# A 72-residue minibinder against a TonB-dependent receptor plug domain-containing protein

## The starting design and how it sat

The starting design was a small binder posed against a bacterial TonB-dependent receptor plug domain-containing protein, of which the sequence used may be only one domain. Structures and outcomes alike were computed, not measured, so experiments could show different effects on binding.

Target sequence: MGHIARWTPALQTQLHVRADDDSEFGVANTGTAAVGYAVSPNLRLMGSVGTAFRAPTLYQRGSVYGPDLSKPGVAALQPERGQNLELGLRFSQEALSVTATAYRNRITELIVFGQAGACSSEFGCYENVARARLQGLHVDAQYGLGIGS

Starting design: EPHRMSTLRGFGVRIEREGGRIRITVVPFDIDVDVRSANVSPEAVFEEVISRYLPRRLTDADVVVELIVRDQ

The two are predicted to dock like this:
């Protein structure tokens, strides 16, 4: 379910909510909320927050590298989950356009290829063993050049 | 078991030239990882985060410069 609202010519919000019914992992709820605000004709600010869900692939679950649930103490893979935050701006003047976005993603239950023991493979097995925080800046600048001849 | 905490710092640059337009993209980023297993390397976790969660991975085009810093 999604919703986009334009409260004024300068202010918009967006909300999206999703429920995924996974036969192996049950219902997963995710969503995003975003806001945009035009400070001037040349400058727009943006922000968003959200959550994400990534199920193990068929290869991670079902290959020789997937956990062997017949073994004692071996658990099934769990989905990776994420939380994200973005803050950004867009600036445009004449031939110049700049977009800059700062972001942070927090990911839990990361599925990583680990050592052997929990699966059929002698080379290693997938397991949920890590958390990560990814943060950074994405700057995109474009400039229209006059084509001289 | 004690957590192993590590940080990777990276940097991507892309320059595109199309007709009368130049586009420059710069992507500095940090990845902090917390690995709960002594048998899984932080490098493997960094690779998975980059491949799955880096919001824009510079996959081709011009030049990608990557600077890696490890937390001791």
């Amino acid at each position: 379910m999604g919703h986009i609202a334009r409260w004024t010519p300068a202010l918009q919000t967006q909300l999206h909510v999703r429920a995924d019914d996974d036969s192996e992992f049950g219902v997963a709820n995710t969503g995003t909320a975003a806001v945009g605000y035009a400070v001037s004709p040349n400058l727009r600010l943006m922000g968003s927050v959200g959550t994400a869900f990534r199920a193990p692939t068929l290869y991670q679950r079902g290959s020789v590298y997937g956990p062997d649930l017949s073994k004692p103490g071996v658990a099934a893979l769990q989905p990776e989950r994420g939380q994200n935050l973005e803050l950004g701006l867009r600036f445009s003047q004449e031939a110049l356009s700049v977009t800059a976005t700062a972001y942070r993603n927090r990911i839990t239950e990361l599925i990583v290829f680990g050592q052997a023991g929990a699966c059929s493979s002698e080379f290693g097995c997938y397991e949920n063993v890590a958390r990560a925080r990814l943060q950074g800046l994405h700057v995109d600048a474009q400039y229209g050049l006059g084509i001289g001849s | 078991e004690p957590h192993r905490m590590s940080t990777l710092r990276g940097f991507g640059v892309r320059i595109e030239r199309e007709g009368g337009r130049i586009r420059i993209t710069v992507v500095p980023f940090d990845i902090d990882v917390d690995v709960r297993s002594a048998n899984v390397s932080p490098e493997a976790v960094f690779e998975e985060v980059i491949s799955r969660y880096l919001p824009r991975r510079l996959t081709d085009a011009d030049v990608v410069v990557e600077l890696i810093v490890r937390d001791q």

Strand 2 of the binder lay along the target strand that runs from R131 to L145. Every second binder residue from G20 to R36 formed a backbone H-bond with a target partner, from L145 at one end to V129 at the other. Charged side chains added salt bridges: binder R23 with target D140, D32 with R133, D34 with R131 and R36 with E109. Helix 1 of the binder covered a greasy patch, where V45 packed on target V112 and A130, and V49 on L134. Near its end, R52 and Y53 reached target E80.

Each mutant below was built from the baseline, the best design so far, and replaced it only when predicted to bind better.

## Strand 2 and the face of helix 1

The first mutant carried R21M and I31L, both in strand 2. Predicted affinity was level with the baseline, which stayed as it was. R21 had packed on target Y143, while M21 packed on Q142. L31 kept I31's packing on target L134, probably because the two side chains are alike in size and greasiness. Elsewhere, R52 lost its H-bond to the I111 backbone, Y53 its H-bond to E80 and P55 its packing on Y103.

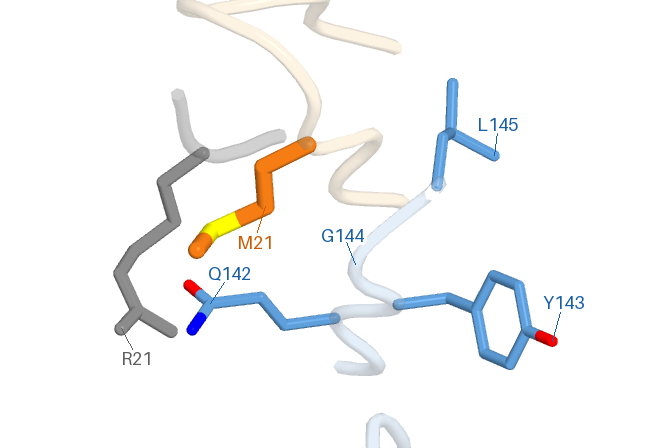
Close-up of R21M beside target Q142, Y143, G144 and L145, with the old side chain gray, the new one orange and the target's residues blue. Each close-up shows one of several predicted models, with close polar atoms joined by dashes; the description keeps to bonds found in a majority of the models.

The next mutant combined E48G and V49S in helix 1. There was no clear predicted gain or loss, and the baseline was kept. E48 had only grazed target I111, and G48 made no lasting contact. V49 had packed on target L134; S49 packed on L110 instead, and its side chain H-bonded to the I111 backbone. That new polar contact may have offset the loss of greasy surface. Binder I50 also took up packing on L134.

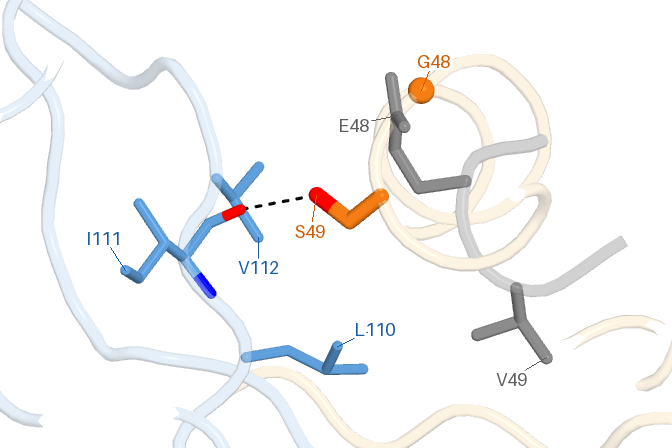
Close-up of V49S and E48G near target L110, I111 and V112, with the old binder laid onto the new pose.

R21D, D32E, N39E and A44D were spread over strand 2, the loop after it and helix 1. Together they left predicted affinity about where it was, so the baseline stood. D21 H-bonded to target Q142 and packed on Q142 and Y143. E32 kept both the backbone H-bond and the salt bridge with target R133, as its unchanged negative charge would suggest. E39 still packed on target Q115 but lost N39's H-bond to it, and D44 lost A44's slight touch on V112.

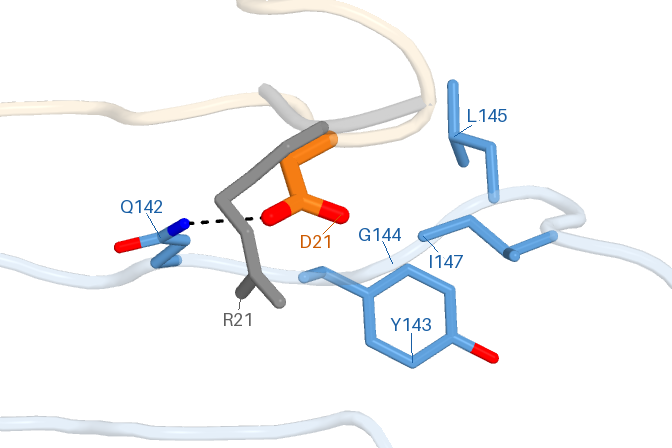
Close-up of R21D near target Q142, Y143, G144, L145 and I147.

## The end of strand 2 and the loop after it

In the next mutant, V33I and D34S sat at the end of strand 2, V40M in the loop and A44L in helix 1. Predicted affinity did not shift noticeably, and the baseline remained. I33 packed on target A132, which V33 had only brushed. S34 kept the backbone H-bond with target R131 but, being uncharged, gave up the salt bridge. M40 still packed on target V112 and V129 and added G114, while L44 only grazed F113. The larger greasy side chains may have made up for the lost charge pair.

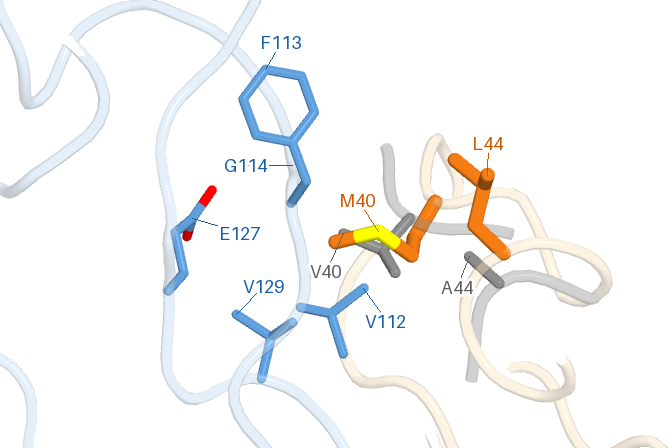
Close-up of V40M and A44L near target V112, F113, G114, E127 and V129.

F29A, D30S, D32Q and N39Q came next, three in strand 2 and one in the loop. The prediction was again level, and none was carried forward. F29 had packed on target L134, whereas A29 only brushed Y103, Q135 and G136. S30 and Q32 kept their backbone H-bonds with target Q135 and R133, and Q32 replaced the salt bridge to R133 with an H-bond. Q39 packed on Q115 without N39's H-bond. The intact backbone pairing may be why so little changed.

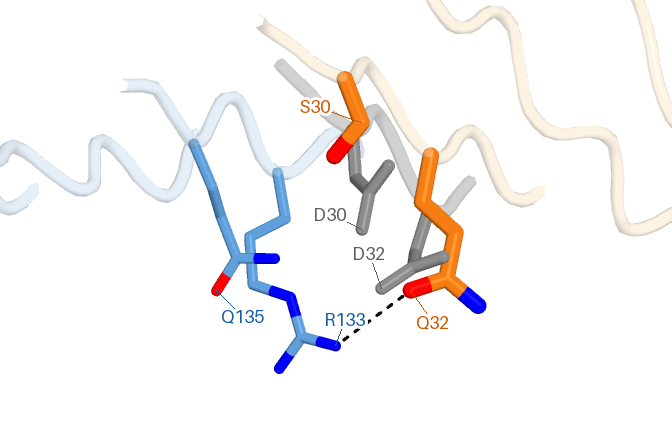
Close-up of D32Q and D30S near target R133 and Q135.

A mutant with I22L and D30P in strand 2, and R36F and A38P in the loop, followed. It showed a large predicted loss, and the baseline was retained. I22 had paired with target Y143 and packed on L145, D30 had paired with Q135, and R36 had bridged to E109 and bonded with N128 and V129. A38 had made no steady contact. The model could not place this mutant reliably, so its new contacts cannot be read. Proline has no backbone NH, so D30P or A38P may have disturbed the chain, although P28 already sat in this strand. The four mutations cannot be separated.

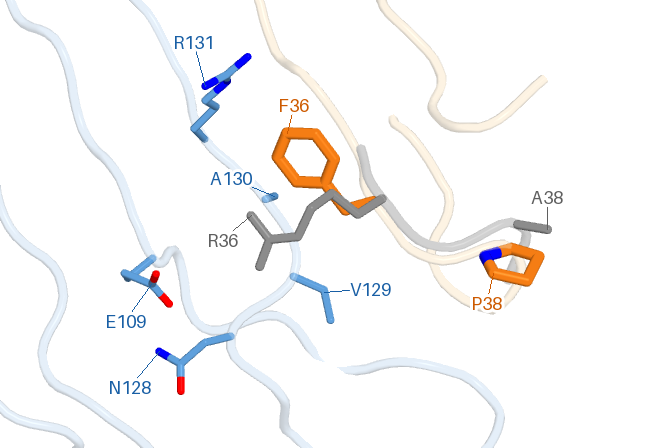
Close-up of R36F and A38P near target E109, N128, V129, A130 and R131.

## The loop and the end of helix 1

N39D in the loop was paired with Y53R in helix 1. Predicted affinity matched the baseline, which was not replaced. D39 packed on target Q115 and A116 but lacked N39's H-bond to Q115. Y53 had H-bonded to target E80 and packed on E80, I107 and L110; R53 packed on I107 and L134. Arginine's long side chain may have preserved enough contact to balance the loss.

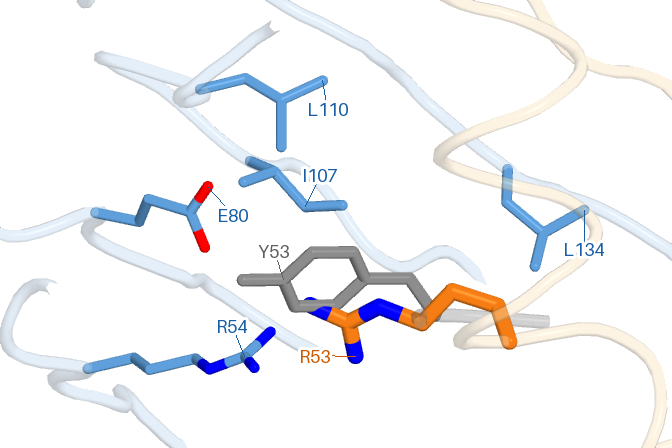
Close-up of Y53R near target R54, E80, I107, L110 and L134.

I31L and D32E in strand 2 were then joined by R36P in the loop and R52Q in helix 1. No meaningful change was predicted, and the baseline stayed. L31 and E32 kept their predecessors' contacts with target L134 and R133. P36 still packed on target V129 but lost R36's salt bridge with E109 and its H-bonds with N128 and V129. Q52 gave up the salt bridge with E80 and the H-bond to the I111 backbone, and instead H-bonded to and packed on target R54. The contacts do not explain why these losses came at no predicted cost.

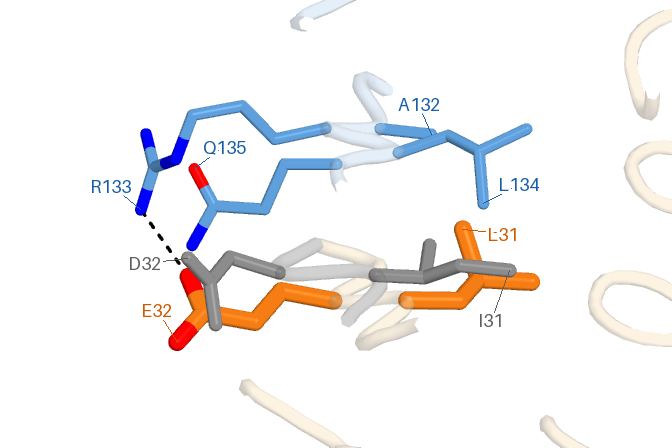
Close-up of D32E and I31L near target A132, R133, L134 and Q135.

## The middle of strand 2 and the two arginines

R23H, P28E and F29M fell in strand 2, with A44L in helix 1. The mutant was predicted to bind about as well as the baseline, which was kept. H23 exchanged the salt bridge with target D140 for an H-bond, and still packed on D140 and Q142. E28 kept the backbone H-bond with target L137 but not P28's packing. M29 only brushed Y103, Q135 and G136, losing F29's packing on L134, and L44 merely touched V112 and F113. Histidine's remaining polar link to D140 may have softened the change.

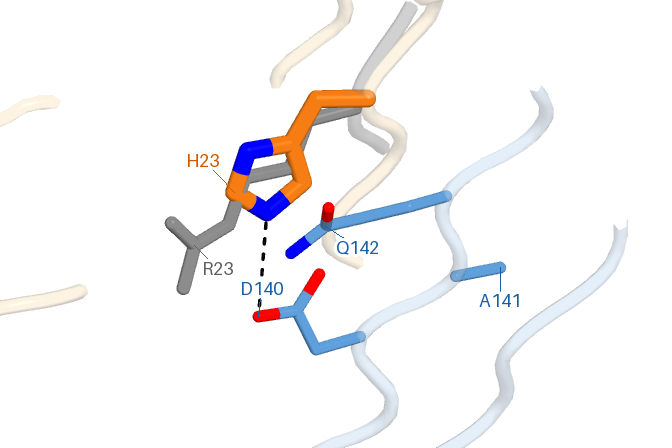
Close-up of R23H near target D140, A141 and Q142.

I24Y, V26R, V33E and D34W all changed strand 2. A large predicted loss followed, and the baseline was unchanged. I24, V26 and D34 had paired through their backbones with target A141, V139 and R131; D34 had also bridged to R131, and V33 had brushed R131 and A132. No trustworthy placement emerged for the mutant. Bulky or charged side chains at greasy strand positions may have upset the fit, but no single mutation can be blamed.

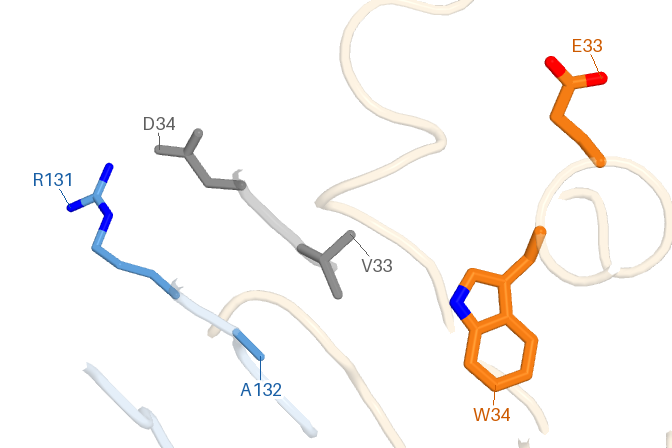
Close-up of D34W and V33E near target R131 and A132, with the mutant laid onto the earlier design's pose.

R36H in the loop and R52M in helix 1 changed the two arginines together. Predicted affinity held steady, and the baseline remained. H36 kept the backbone H-bond with target V129 and the packing there, but lost the salt bridge with E109 and the H-bond to the N128 backbone. M52 packed on target R54 and no longer bridged to E80. As with P36 and Q52, the contacts do not show why these losses went unpunished.

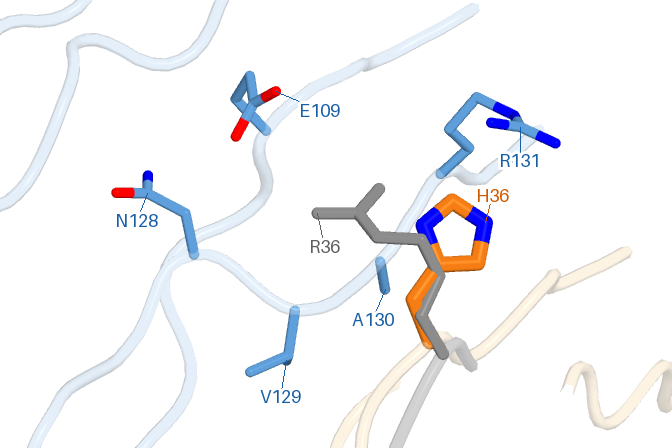
Close-up of R36H near target E109, N128, V129, A130 and R131.

## The outer half of strand 2 and helix 2

I22L and T25V both sat in strand 2. This mutant brought a predicted gain and became the new baseline, with L22 and V25 carried forward. L22 kept the backbone H-bond with target Y143 but lost the packing on L145, which binder R17 took up. T25 had packed on target H138, whereas V25 packed on D140. R57 also gained packing on target Y103. Valine is greasier than threonine, which may have helped at 25, but the two mutations were not tested apart.

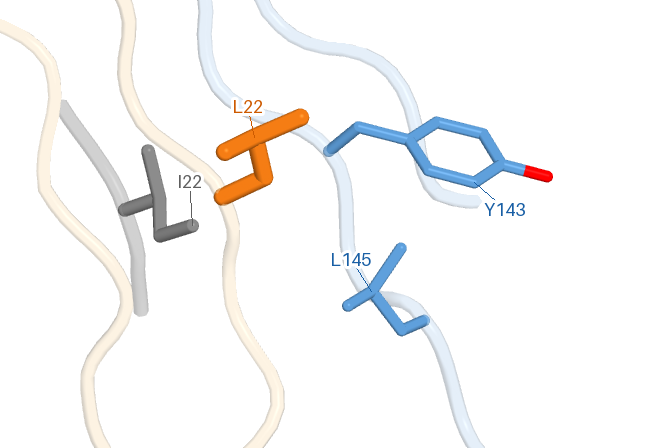
Close-up of I22L near target Y143 and L145.

On this baseline, R17P, I24L, R36F and R57Y touched strand 1, strand 2, the loop and helix 2. Predicted affinity was level, and none was adopted. P17 lost R17's packing on target L145, while L24 kept the backbone H-bond with A141. F36 lost the salt bridge with target E109 but packed on V129, A130 and R131. Y57 kept R57's H-bonds to N84 and N105 and packed on Y103, N105 and L134. It could not keep the salt bridge with E86, but binder R56 formed one, which may have compensated.

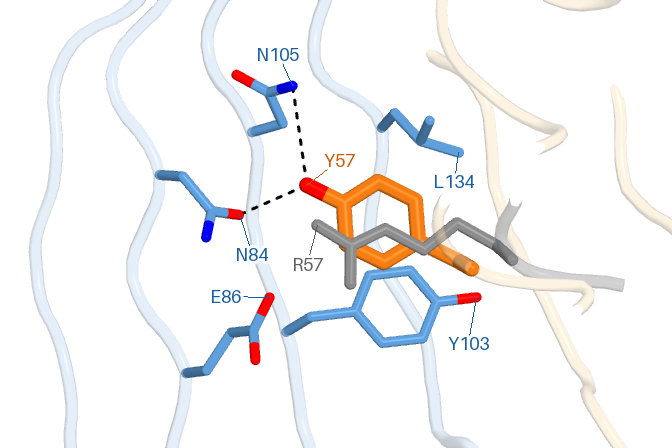
Close-up of R57Y near target N84, E86, Y103, N105 and L134.

V25I, P28Q and F29L in strand 2 were combined with N39D in the loop. Predicted affinity was higher, and all four became part of the baseline. I25 packed on both target H138 and D140, where V25 had reached only D140. Q28 kept the backbone H-bond with target L137 without P28's packing, and L29 kept F29's packing on L134. D39 gained a backbone H-bond with target Q115 and packed on Q115 and A116. Isoleucine's extra bulk may have contributed, but the credit cannot be divided.

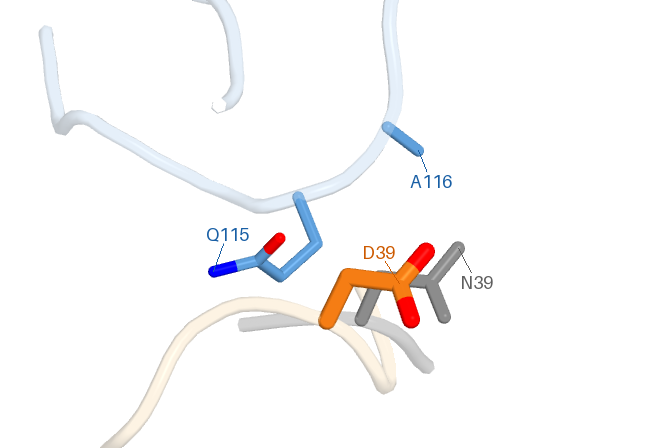
Close-up of N39D near target Q115 and A116.

## Helix 2, P55 and the strand core

V26P and D32Q in strand 2 were tried with P55A in the loop and L58I in helix 2. The outcome was a large predicted loss, so the baseline stayed. P26 kept the backbone H-bond with target V139, and Q32 kept its own with R133 and added a side-chain H-bond. P55 had packed on target Y103 and L134, and L58 on Y103 and H138; A55 and I58 held none of this. The missing greasy contact may have contributed, though the four mutations remain entangled.

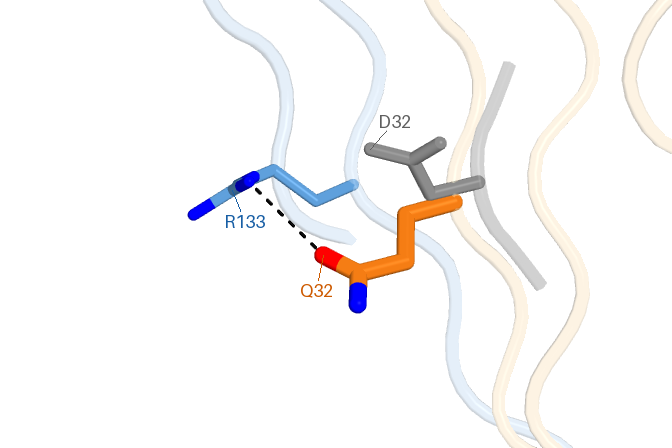
Close-up of D32Q near target R133.

Q28V in strand 2 and R57Y in helix 2 formed the next pair. Predicted affinity was lower, and the baseline was kept. V28 held the same backbone H-bond with target L137, so its contacts reveal no reason. R57 had bridged to target E86, H-bonded to Y103 and packed on H138. Y57 H-bonded to E86 and packed on E86, T101 and H138, but its lack of charge may have cost something here, although Y57 had been level in the previous baseline.

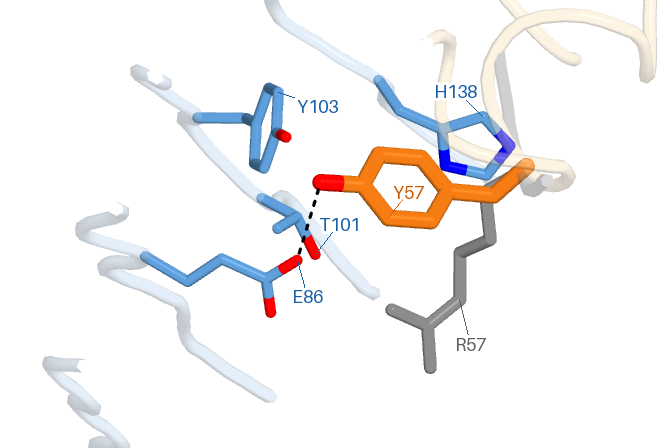
Close-up of R57Y near target E86, T101, Y103 and H138.

Q28V, D39N, Y53F and P55A reached from strand 2 through helix 1 to the loop beyond. A predicted loss resulted, leaving the baseline in place. V28 again kept its backbone H-bond. N39 kept the one with target Q115 but lost D39's packing on Q115 and A116. F53 packed on target I107 but, lacking tyrosine's hydroxyl, lost the H-bond to E80. A55 lost P55's packing on Y103 and L134. The contacts do not say which change mattered most.

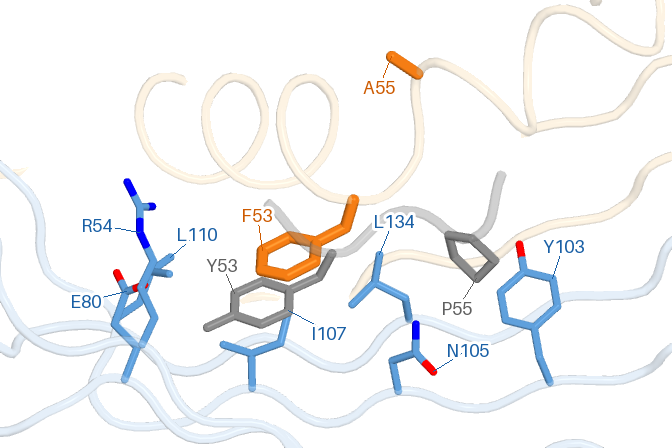
Close-up of Y53F and P55A near target R54, E80, Y103, N105, I107, L110 and L134.

I25T and I31V were both in strand 2. The predicted effect was a loss, and the baseline did not change. T25 packed on target H138 and H-bonded to D140, but no longer packed on D140. V31 still packed on target L134. Both new side chains were smaller and offered less greasy surface, a likely part of the reason.

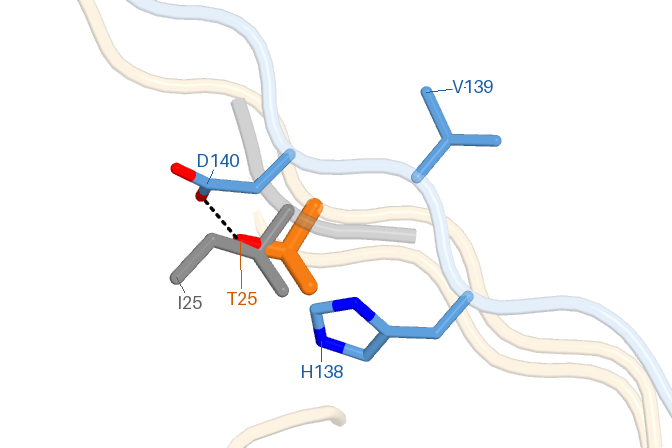
Close-up of I25T near target H138, V139 and D140.

I24L in strand 2 was tested with P55A in the loop. Predicted affinity fell, and neither mutation was kept. L24 held the backbone H-bond with target A141. A55 again lost the packing on Y103 and L134, which binder L54 took up. I25 lost its packing on H138 and D140, and L29 its packing on L134. Alanine's smaller side chain may have loosened this corner.

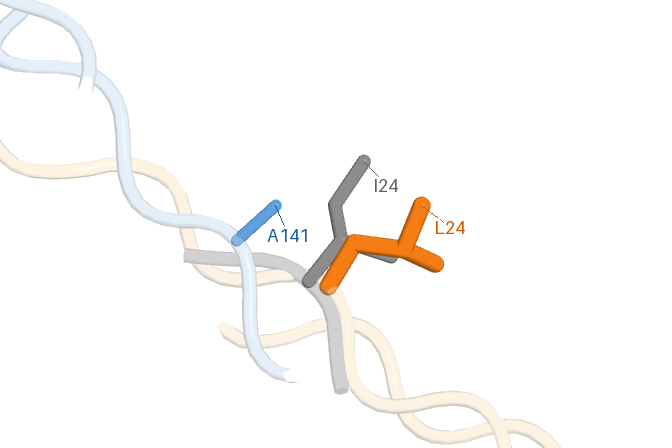
Close-up of I24L near target A141.

## The best design

The best design was the mutant that added V25I, P28Q, F29L and N39D to the earlier I22L and T25V. It therefore carried L22, I25, Q28, L29 and D39, and its predicted affinity was far higher than the starting design's.

Final design: EPHRMSTLRGFGVRIEREGGRLRIIVVQLDIDVDVRSADVSPEAVFEEVISRYLPRRLTDADVVVELIVRDQ

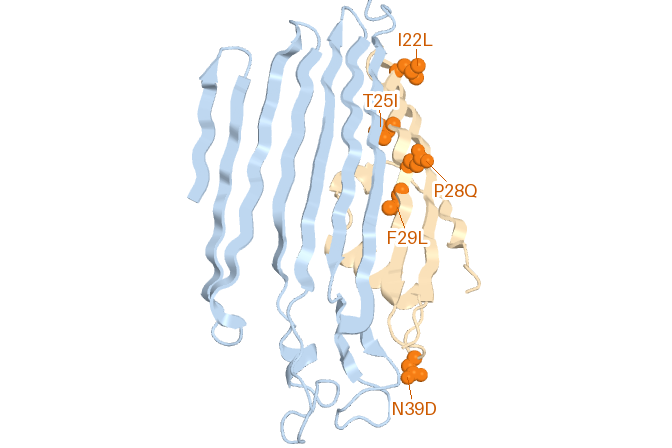
The whole final complex, with the target pale blue, the binder pale orange and the side chains that differ from the start shown as orange spheres.

## What this target wants from a binder

The predictions favor a binder strand that pairs with the target strand from R131 to L145. Proline and bulky or charged side chains within it are a risk: both mutants without a reliable pose carried such changes, though always in groups.

At 25, the predictions favor a greasy, branched side chain over target H138 and D140. Valine and then isoleucine came with gains, and a return to threonine came with a loss, each time alongside other mutations. Position 22 accepts leucine, and 31 accepts isoleucine or leucine over target L134. At 28, glutamine arrived with a gain, and valine appeared in two losing mutants, for reasons the contacts do not show.

P55 deserves caution. Every mutant with P55A was predicted to be weaker and lost the packing on target Y103 and L134, but alanine was never tried there alone. L58, beside Y103 and H138, is also best left greasy and unchanged.

Charge looks more forgiving. Acidic residues at 32 and 34 suit target R133 and R131, and basic ones at 23, 36 and 52 suit D140, E109 and E80, yet several uncharged replacements were level in the starting background. R57 opposite E86 seems worth keeping in the final one. At 39, aspartate fits beside Q115 and A116, but it was level in one setting and part of a gain in another, so its value depends on its surroundings.